# Minibinder design against a Flavobacteriaceae peptidylprolyl isomerase

The target was a peptidylprolyl isomerase from Flavobacteriaceae, possibly a single domain of it. Its binding site was helical, running from a lysine-tipped hydrophobic stretch at the N-terminus into more polar surface.

Target sequence: MKKVITLCLFVFAMFIGNQTLTAQNTKLQDKVEVNAQASEKTETLRRALKFDNTQRDNVYEVLKTYYSAKLGFSRNENTLPAEIEKNEKRLDTELKAILTDEQYTRYKTLSQD

Starting binder, a 63-residue minibinder with two helices: SGLKIAIISVIIQILLVIELLLEDDDDPEETAIIVLYQLTAITYQIRQIRPTARLEEAAERPR

Predicted structure:
Amino acid sequence: MKKVITLCLFVFAMFIGNQTLTAQNTKLQDKVEVNAQASEKTETLRRALKFDNTQRDNVYEVLKTYYSAKLGFSRNENTLPAEIEKNEKRLDTELKAILTDEQYTRYKTLSQD
Amino acid sequence: SGLKIAIISVIIQILLVIELLLEDDDDPEETAIIVLYQLTAITYQIRQIRPTARLEEAAERPR
């Protein structure tokens, strides 16, 4: 009885530890990838639009959200086109709020090319 | 965090192995086999903690 209880507790602890590590590792790998994509795009836009450090920080946060959603879409074959469009519109709306009118116009010109 | 929970679970597993070894034993050979399996499982989990901790550091780094 006591030996069986001890083994059950061990198996339960082992399962929790293993599942937690796997979940944490996957979550962290995704975050690193999203952060890298957002950082690369932020720097590209910084060079093209010449925004200040406050705008850069805000653009980076917006791009992290954008690339996080985009990563989720790439893993789900049932993603609706409307979800993809909604993510694109959100990015555009948020950048318009951060950028000056001149910067935003230049951004739209770059996106059309 | 998930990493902290995993470390705590390893500590609990080690304590449970010690308790199993301290019990009166009807079958020492069976107990030895069970402990070997338990230690193998613990070692595998410990080997996964360091890579996960490195990823956590990378994910928290500023842009």
């Amino acid at each position: 009885m006591k030996k069986v209880i001890t083994l059950c507790l061990f198996v339960f602890a082992m399962f929790i530890g293993n599942q937690t590590l796997t979940a944490q590792n996957t979550k962290l790998q995704d975050k690193v990838e999203v952060n890298a994509q957002a950082s690369e795009k932020t720097e590209t836009l910084r060079r093209a639009l010449k925004f200040d450090n406050t705008q850069r920080d805000n653009v980076y946060e917006v791009l992290k959200t954008y690339y996080s959603a985009k990563l989720g879409f790439s893993r789900n074959e049932n993603t609706l086109p409307a979800e993809i469009e909604k993510n694109e519109k959100r990015l555009d709306t948020e950048l318009k709020a951060i950028l000056t009118d001149e910067q935003y116009t230049r951004y739209k010109t770059l996106s059309q090319d | 965090s998930g990493l902290k929970i995993a470390i705590i679970s390893v500590i609990i597993q080690i304590l449970l192995v010690i308790e199993l070894l301290l019990e009166d034993d009807d079958d020492p050979e069976e107990t030895a086999i069970i402990v070997l399996y338990q230690l193998t499982a613990i070692t595998y989990q410990i080997r996964q903690i360091r890579p996960t901790a490195r990823l956590e550091e990378a994910a928290e780094r500023p842009r």

All structures and effects on binding described here were computed, and none was measured. Each mutant was built on the best design so far and compared with it. Mutations always refer to the binder.

## Helix 2 and the binder's C-terminus

The first mutant combined S9A, at a serine grazing target A13 and G17, with L55Q, at a leucine resting on target L28 and Q29. Predicted binding was sharply reduced, and no reliable complex emerged. Polar glutamine may have suited target L28 poorly, though S9A could have contributed.

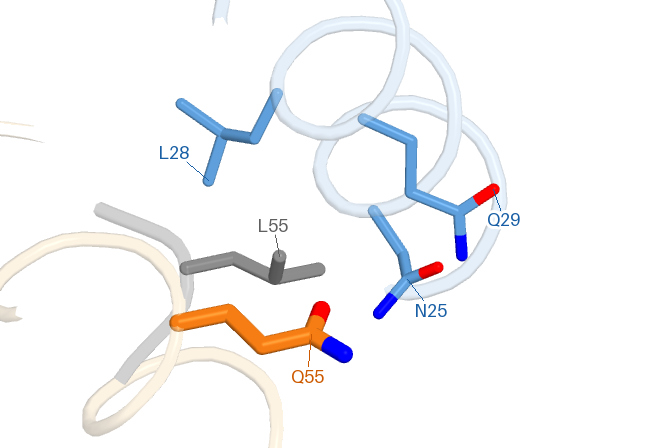
L55Q overlaid on the earlier design's pose near target N25, L28 and Q29, with the old side chain gray, the new one orange and target residues blue. Only one of the repeated predictions is pictured each time, with dashes for its possible hydrogen bonds; the description keeps to bonds found in a majority of the models.

Q38A shortened a glutamine lying against target F10, while L55F put a ring in place of the leucine on target L28 and Q29. Predicted binding again fell steeply. With no dependable pose, lost cover on target F10 and crowding near L28 both remained possible causes.

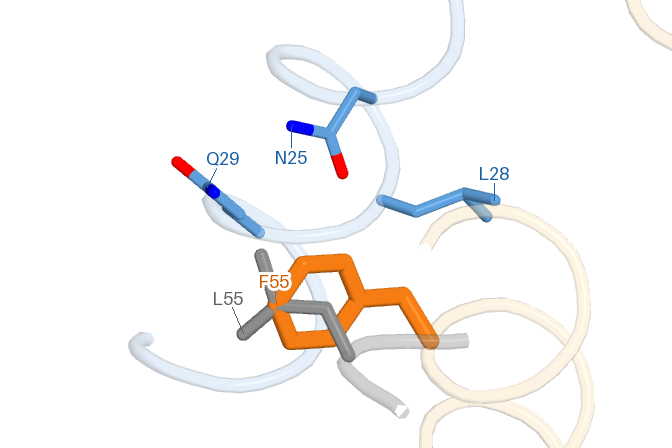
L55F beside target N25, L28 and Q29.

R50I changed a residue with no stable target contact. Its partner, R63M, replaced an arginine that paired with target D57 and leaned on Y60 but sat near the positive R56. Predicted binding improved, making this the best design so far. Binder I50 made no lasting contact, while M63 settled against target S39, T42, R56 and Y60. Neutral methionine plausibly relieved repulsion and added packing, although it was not tested alone.

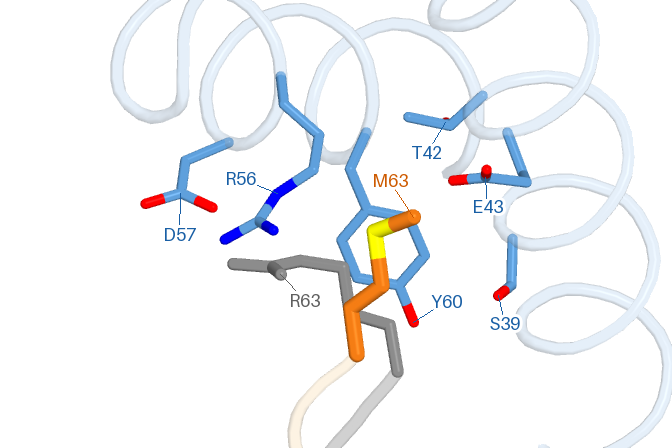
R63M among target S39, T42, R56, D57 and Y60.

E30Y and Y37M altered residues that only brushed target K3 and M14, respectively. Predicted binding was essentially unchanged. Neither replacement held a target contact, suggesting that both positions were peripheral.

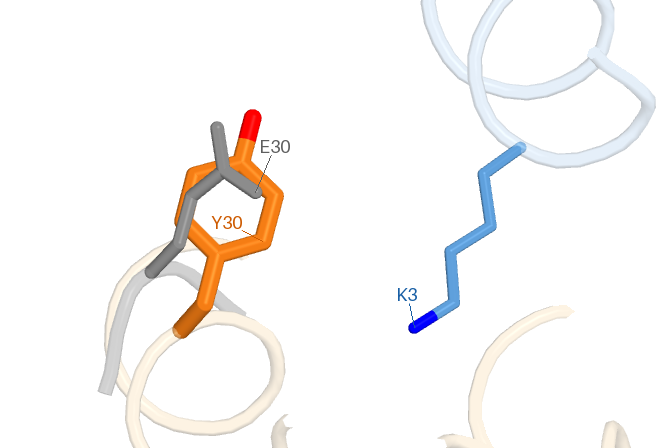
E30Y near target K3.

S9N changed the serine skimming target A13 and G17, and L55V shortened the leucine on target L28 and Q29. The result was a large reduction in predicted binding, with no trustworthy pose. Valine has less reach and favors helices less than leucine, but asparagine might also have crowded the target.

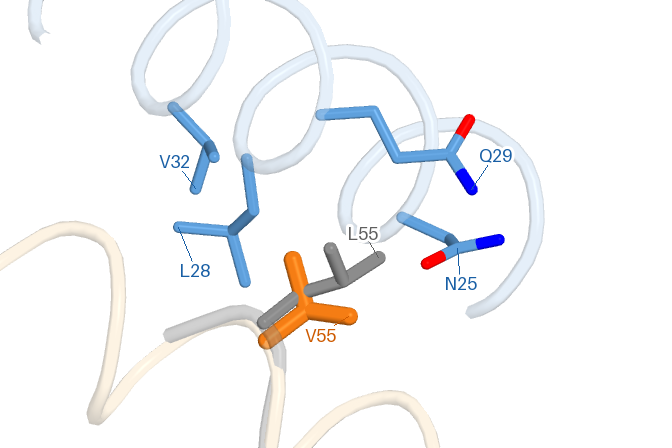
L55V with target N25, L28, Q29 and V32.

## The hydrophobic stretch and position 63

I42L changed a residue on target F10, and Q45M replaced a glutamine hydrogen-bonded to target N18 and the M14 backbone. Predicted binding held about level. Binder L42 still met target F10, and M45 lay against G17 and N18, so packing may have offset the lost hydrogen bonds.

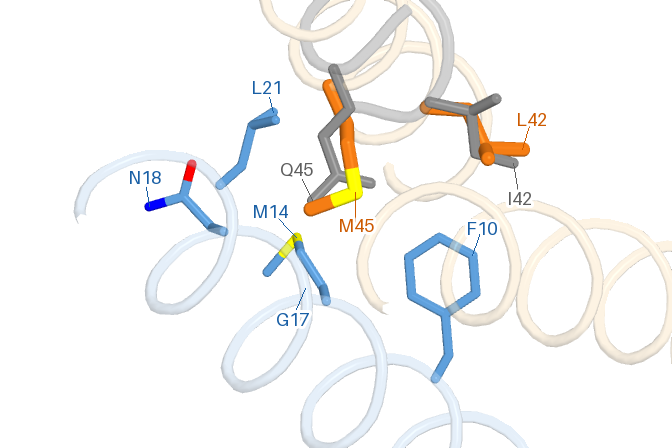
Q45M and I42L with target F10, M14, G17 and N18.

L20A trimmed a leucine touching target K3, while Q45F removed the same hydrogen bonds to target M14 and N18. There was little change in predicted binding. Binder A20 lost contact, but F45 spread across target M14, G17, N18 and L21. Position 45 apparently accepted nonpolar packing as a substitute.

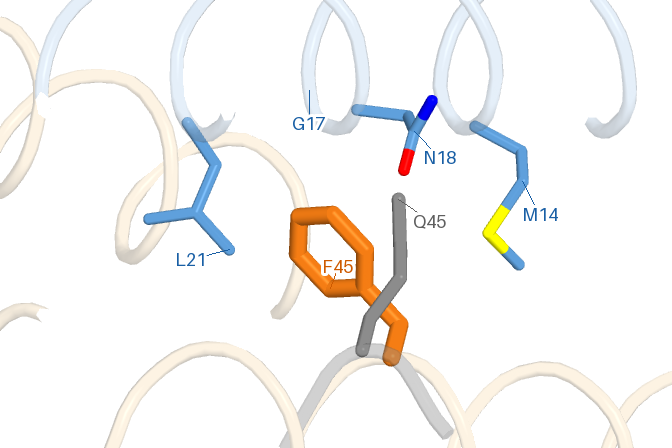
Q45F with target M14, G17, N18 and L21.

A6E placed a charge where alanine met target L21, and M63F replaced the methionine on target S39, T42, R56 and Y60. Predicted binding was greatly reduced, and the binder could not be placed with confidence. A carboxylate against leucine or a rigid ring at the terminus could have been responsible.

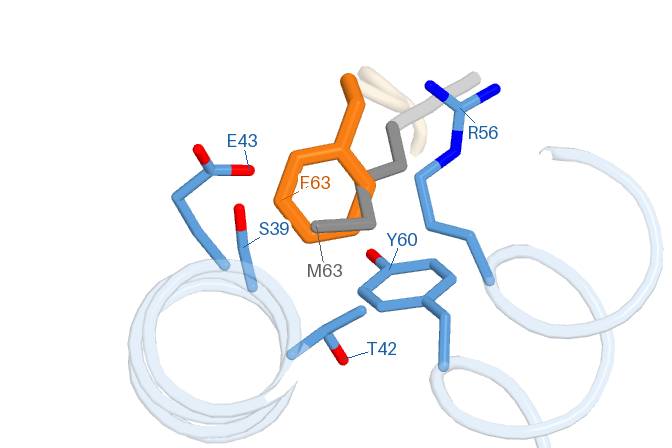
M63F near target S39, T42, R56 and Y60.

A6W and M63Y put aromatic residues at those same two contacts. This mutant reduced predicted binding. Binder W6 reached target G17 and L21, while Y63 hydrogen-bonded to target E43 but left T42. Binder I49 also lost target L21, and Q45 lost its bond to the M14 backbone, perhaps because tryptophan crowded that region.

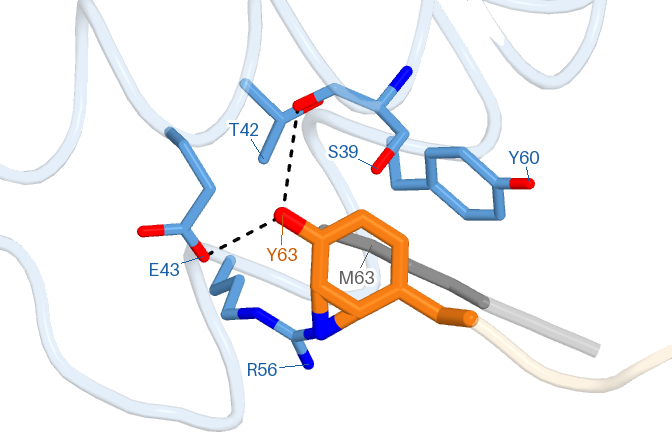
M63Y near target S39, E43, R56 and Y60.

Q13K changed a glutamine on target F10, A13 and M14, and L16I changed a leucine on target T6, L9 and F10. Predicted binding declined. Both replacements kept those partners, and binder K13 added a hydrogen bond to the target A13 backbone, but binder V17 lost target F10 and Q45 its backbone bond. A charge or a beta-branched side chain may have fitted this nonpolar patch less well.

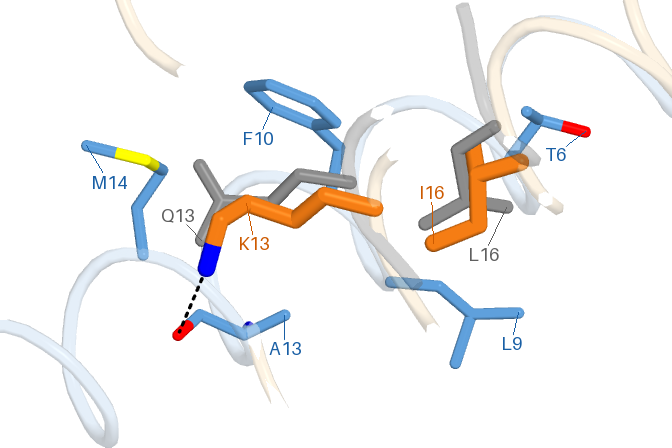
Q13K and L16I with target T6, L9, F10, A13 and M14.

## Along helix 2 toward target V32

P51R replaced a proline with no persistent target contact, and A58E lengthened an alanine just within reach of target V32. With improved predicted binding, this became the best design so far. Binder E58 packed against target V32, while R51 stayed off the target. Removing a mid-helix proline may have steadied helix 2, but that effect could not be separated from the new contact.

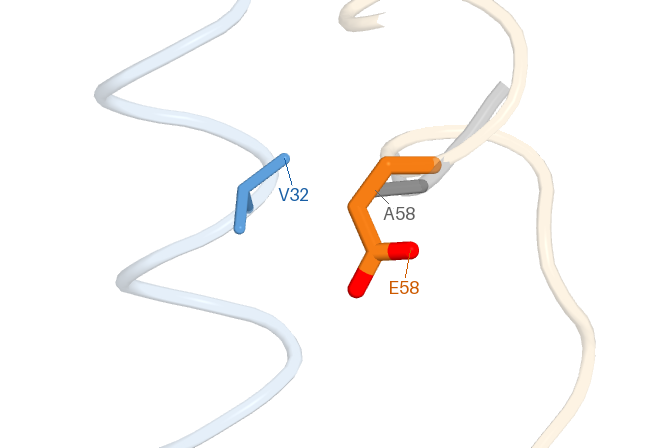
A58E beside target V32.

I42P put proline at a contact with target F10, and L55A truncated the leucine now lying across target N25, L28 and Q29. Predicted binding was reduced. Binder P42 hardly reached target F10, A55 kept only L28, and binder E58 came off target V32. Lost packing and a disturbed helix were both likely factors.

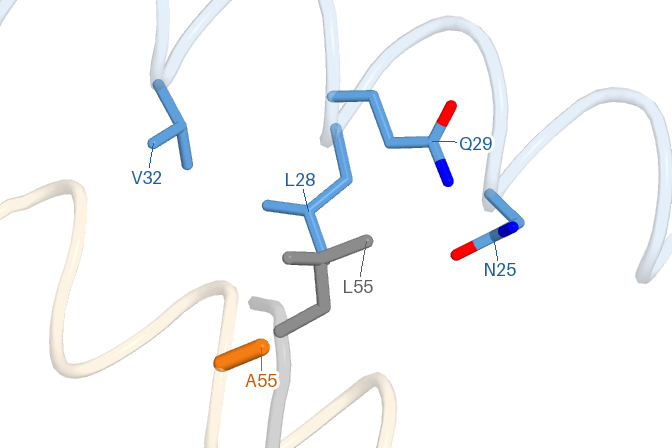
L55A with target N25, L28, Q29 and V32.

E30D shortened a glutamate by then salt-bridged to target K3, and E58Q neutralized the one on target V32. Predicted binding stayed much the same. Binder D30 only grazed target K3, while Q58 still packed on V32, suggesting that neither the bridge nor the charge at 58 was essential.

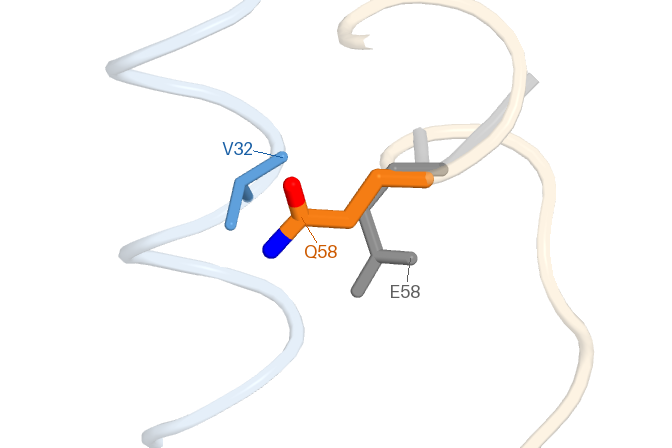
E58Q beside target V32.

Q48V changed a glutamine at the edge of target L21. A59Y enlarged an alanine that sat against target K31 and hydrogen-bonded through its backbone to N35. Predicted binding dropped heavily. Binder V48 packed on target L21 and Y59 kept K31, but the N35 bond vanished, as did binder E60's salt bridge to K31. Tyrosine was probably too bulky for such a close approach.

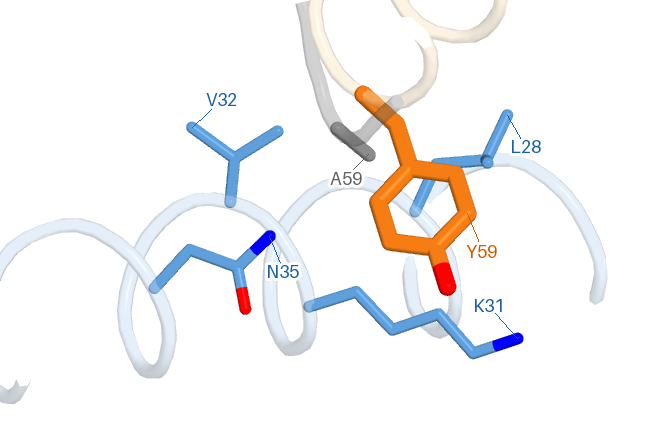
A59Y with target L28, K31, V32 and N35.

Q13M, at the contact with target F10 and M14, was paired with L55A, at the contact with target N25, L28 and Q29. A reduction in predicted binding followed. Binder M13 kept its partners, whereas A55 scarcely touched target L28, and binder E58 and A59 lost their packing on target V32 and K31. The missing leucine seemed the likelier cause.

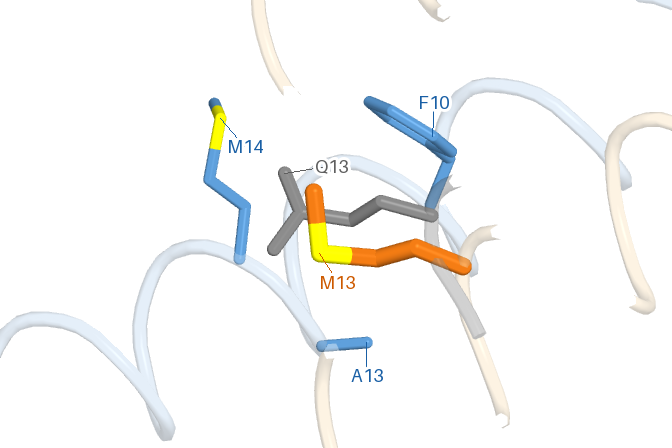
Q13M with target F10, A13 and M14.

## The target's lysines

E23K reversed a charge resting on target K2, and I49S shrank a residue on target L21. Predicted binding barely moved. Both replacements kept only glancing contact, so neither original interaction appeared critical.

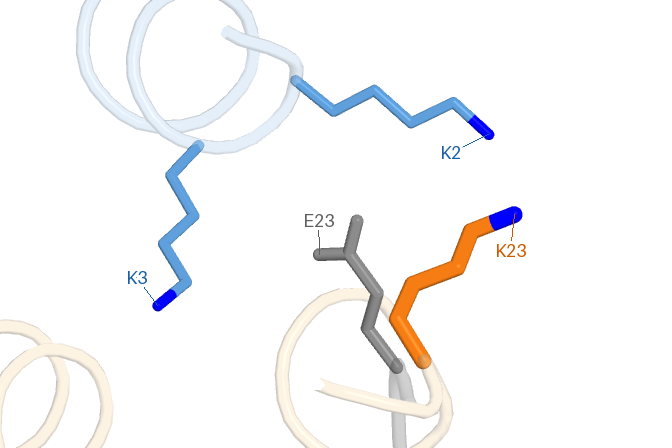
E23K near target K2 and K3.

V17F enlarged a valine by then only brushing target F10, and L20R replaced the leucine on target K3. These mutations left predicted binding about where it was. Binder F17 found no steady partner. R20 hydrogen-bonded to target T6 and the K3 backbone, possibly balancing the loss of binder T31's bond to K3.

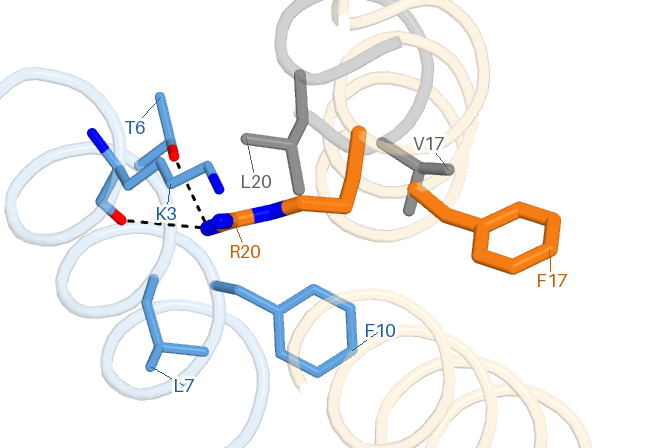
L20R and V17F with target K3, T6, L7 and F10.

L20Y changed that same leucine on target K3, while D27E lengthened a loop residue whose backbone hydrogen-bonded to K3. Predicted binding showed no clear change. Binder Y20 packed on target K3 and T6 and made a backbone bond to K3, but E27 disengaged and E30 lost its salt bridge. Contacts around this lysine seemed interchangeable.

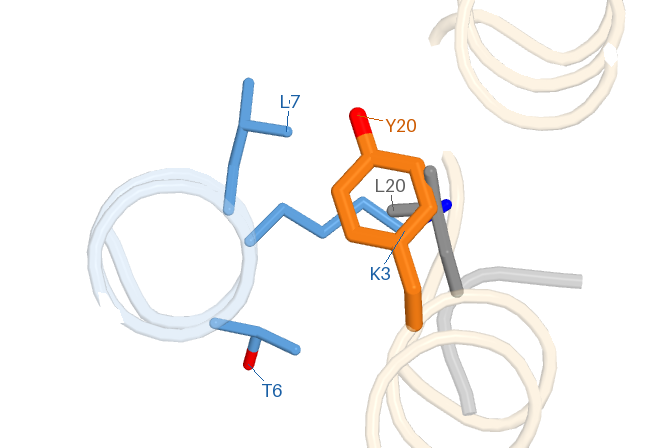
L20Y with target K3, T6 and L7.

L55M replaced the leucine on target N25, L28 and Q29, and E60F removed a salt bridge to target K31. Predicted binding was reduced. Binder M55 kept the same neighbors, while F60 merely packed on the lysine. The lost charge pair offered the simplest explanation, though methionine may also have fitted less snugly.

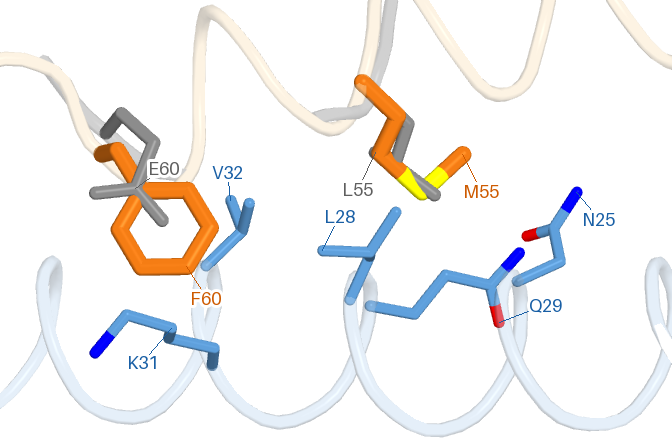
L55M and E60F with target N25, L28, Q29, K31 and V32.

## The resulting interface

The best design overall carried R50I, P51R, A58E and R63M. Its predicted binding was greatly improved over the start, and its interface was modelled with confidence.

Final sequence: SGLKIAIISVIIQILLVIELLLEDDDDPEETAIIVLYQLTAITYQIRQIIRTARLEEEAERPM

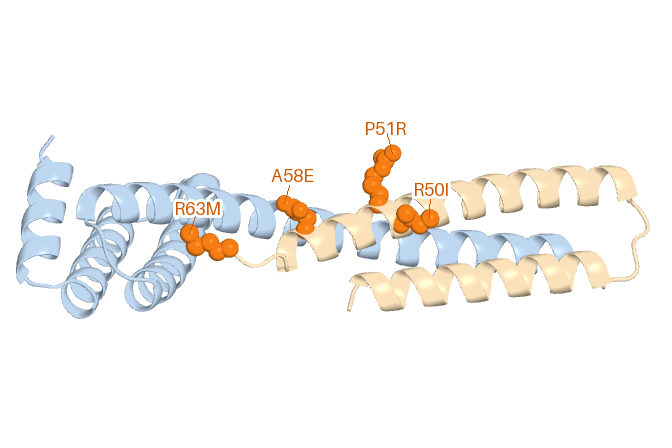
The final complex, with the target pale blue, the binder pale orange and side chains that differ from the start as orange spheres.

Since every mutant carried two mutations, preferences at single positions remained inferences. The predictions favored a well-packed helix 2 along the target's L28 to N35 stretch. At binder position 55 they favored leucine, as every mutant replacing it had reduced predicted binding. They also favored small alanine at 59, glutamate at 60 facing target K31, and glutamate or glutamine at 58 reaching target V32. Flexible, neutral methionine suited position 63, beside target R56 and Y60.

On the hydrophobic stretch, the favored arrangement kept binder Q13, L16, Q38 and isoleucine or leucine at 42 around target F10, with small A6 against target L21. Position 45 accepted polar or nonpolar side chains, and the contacts near target K2 and K3 tolerated considerable change. The predictions argued against proline within helix 2, bulk at 6 or 59, charge at 6 or 13, arginine or aromatic rings at 63, and giving up the salt bridge to target K31.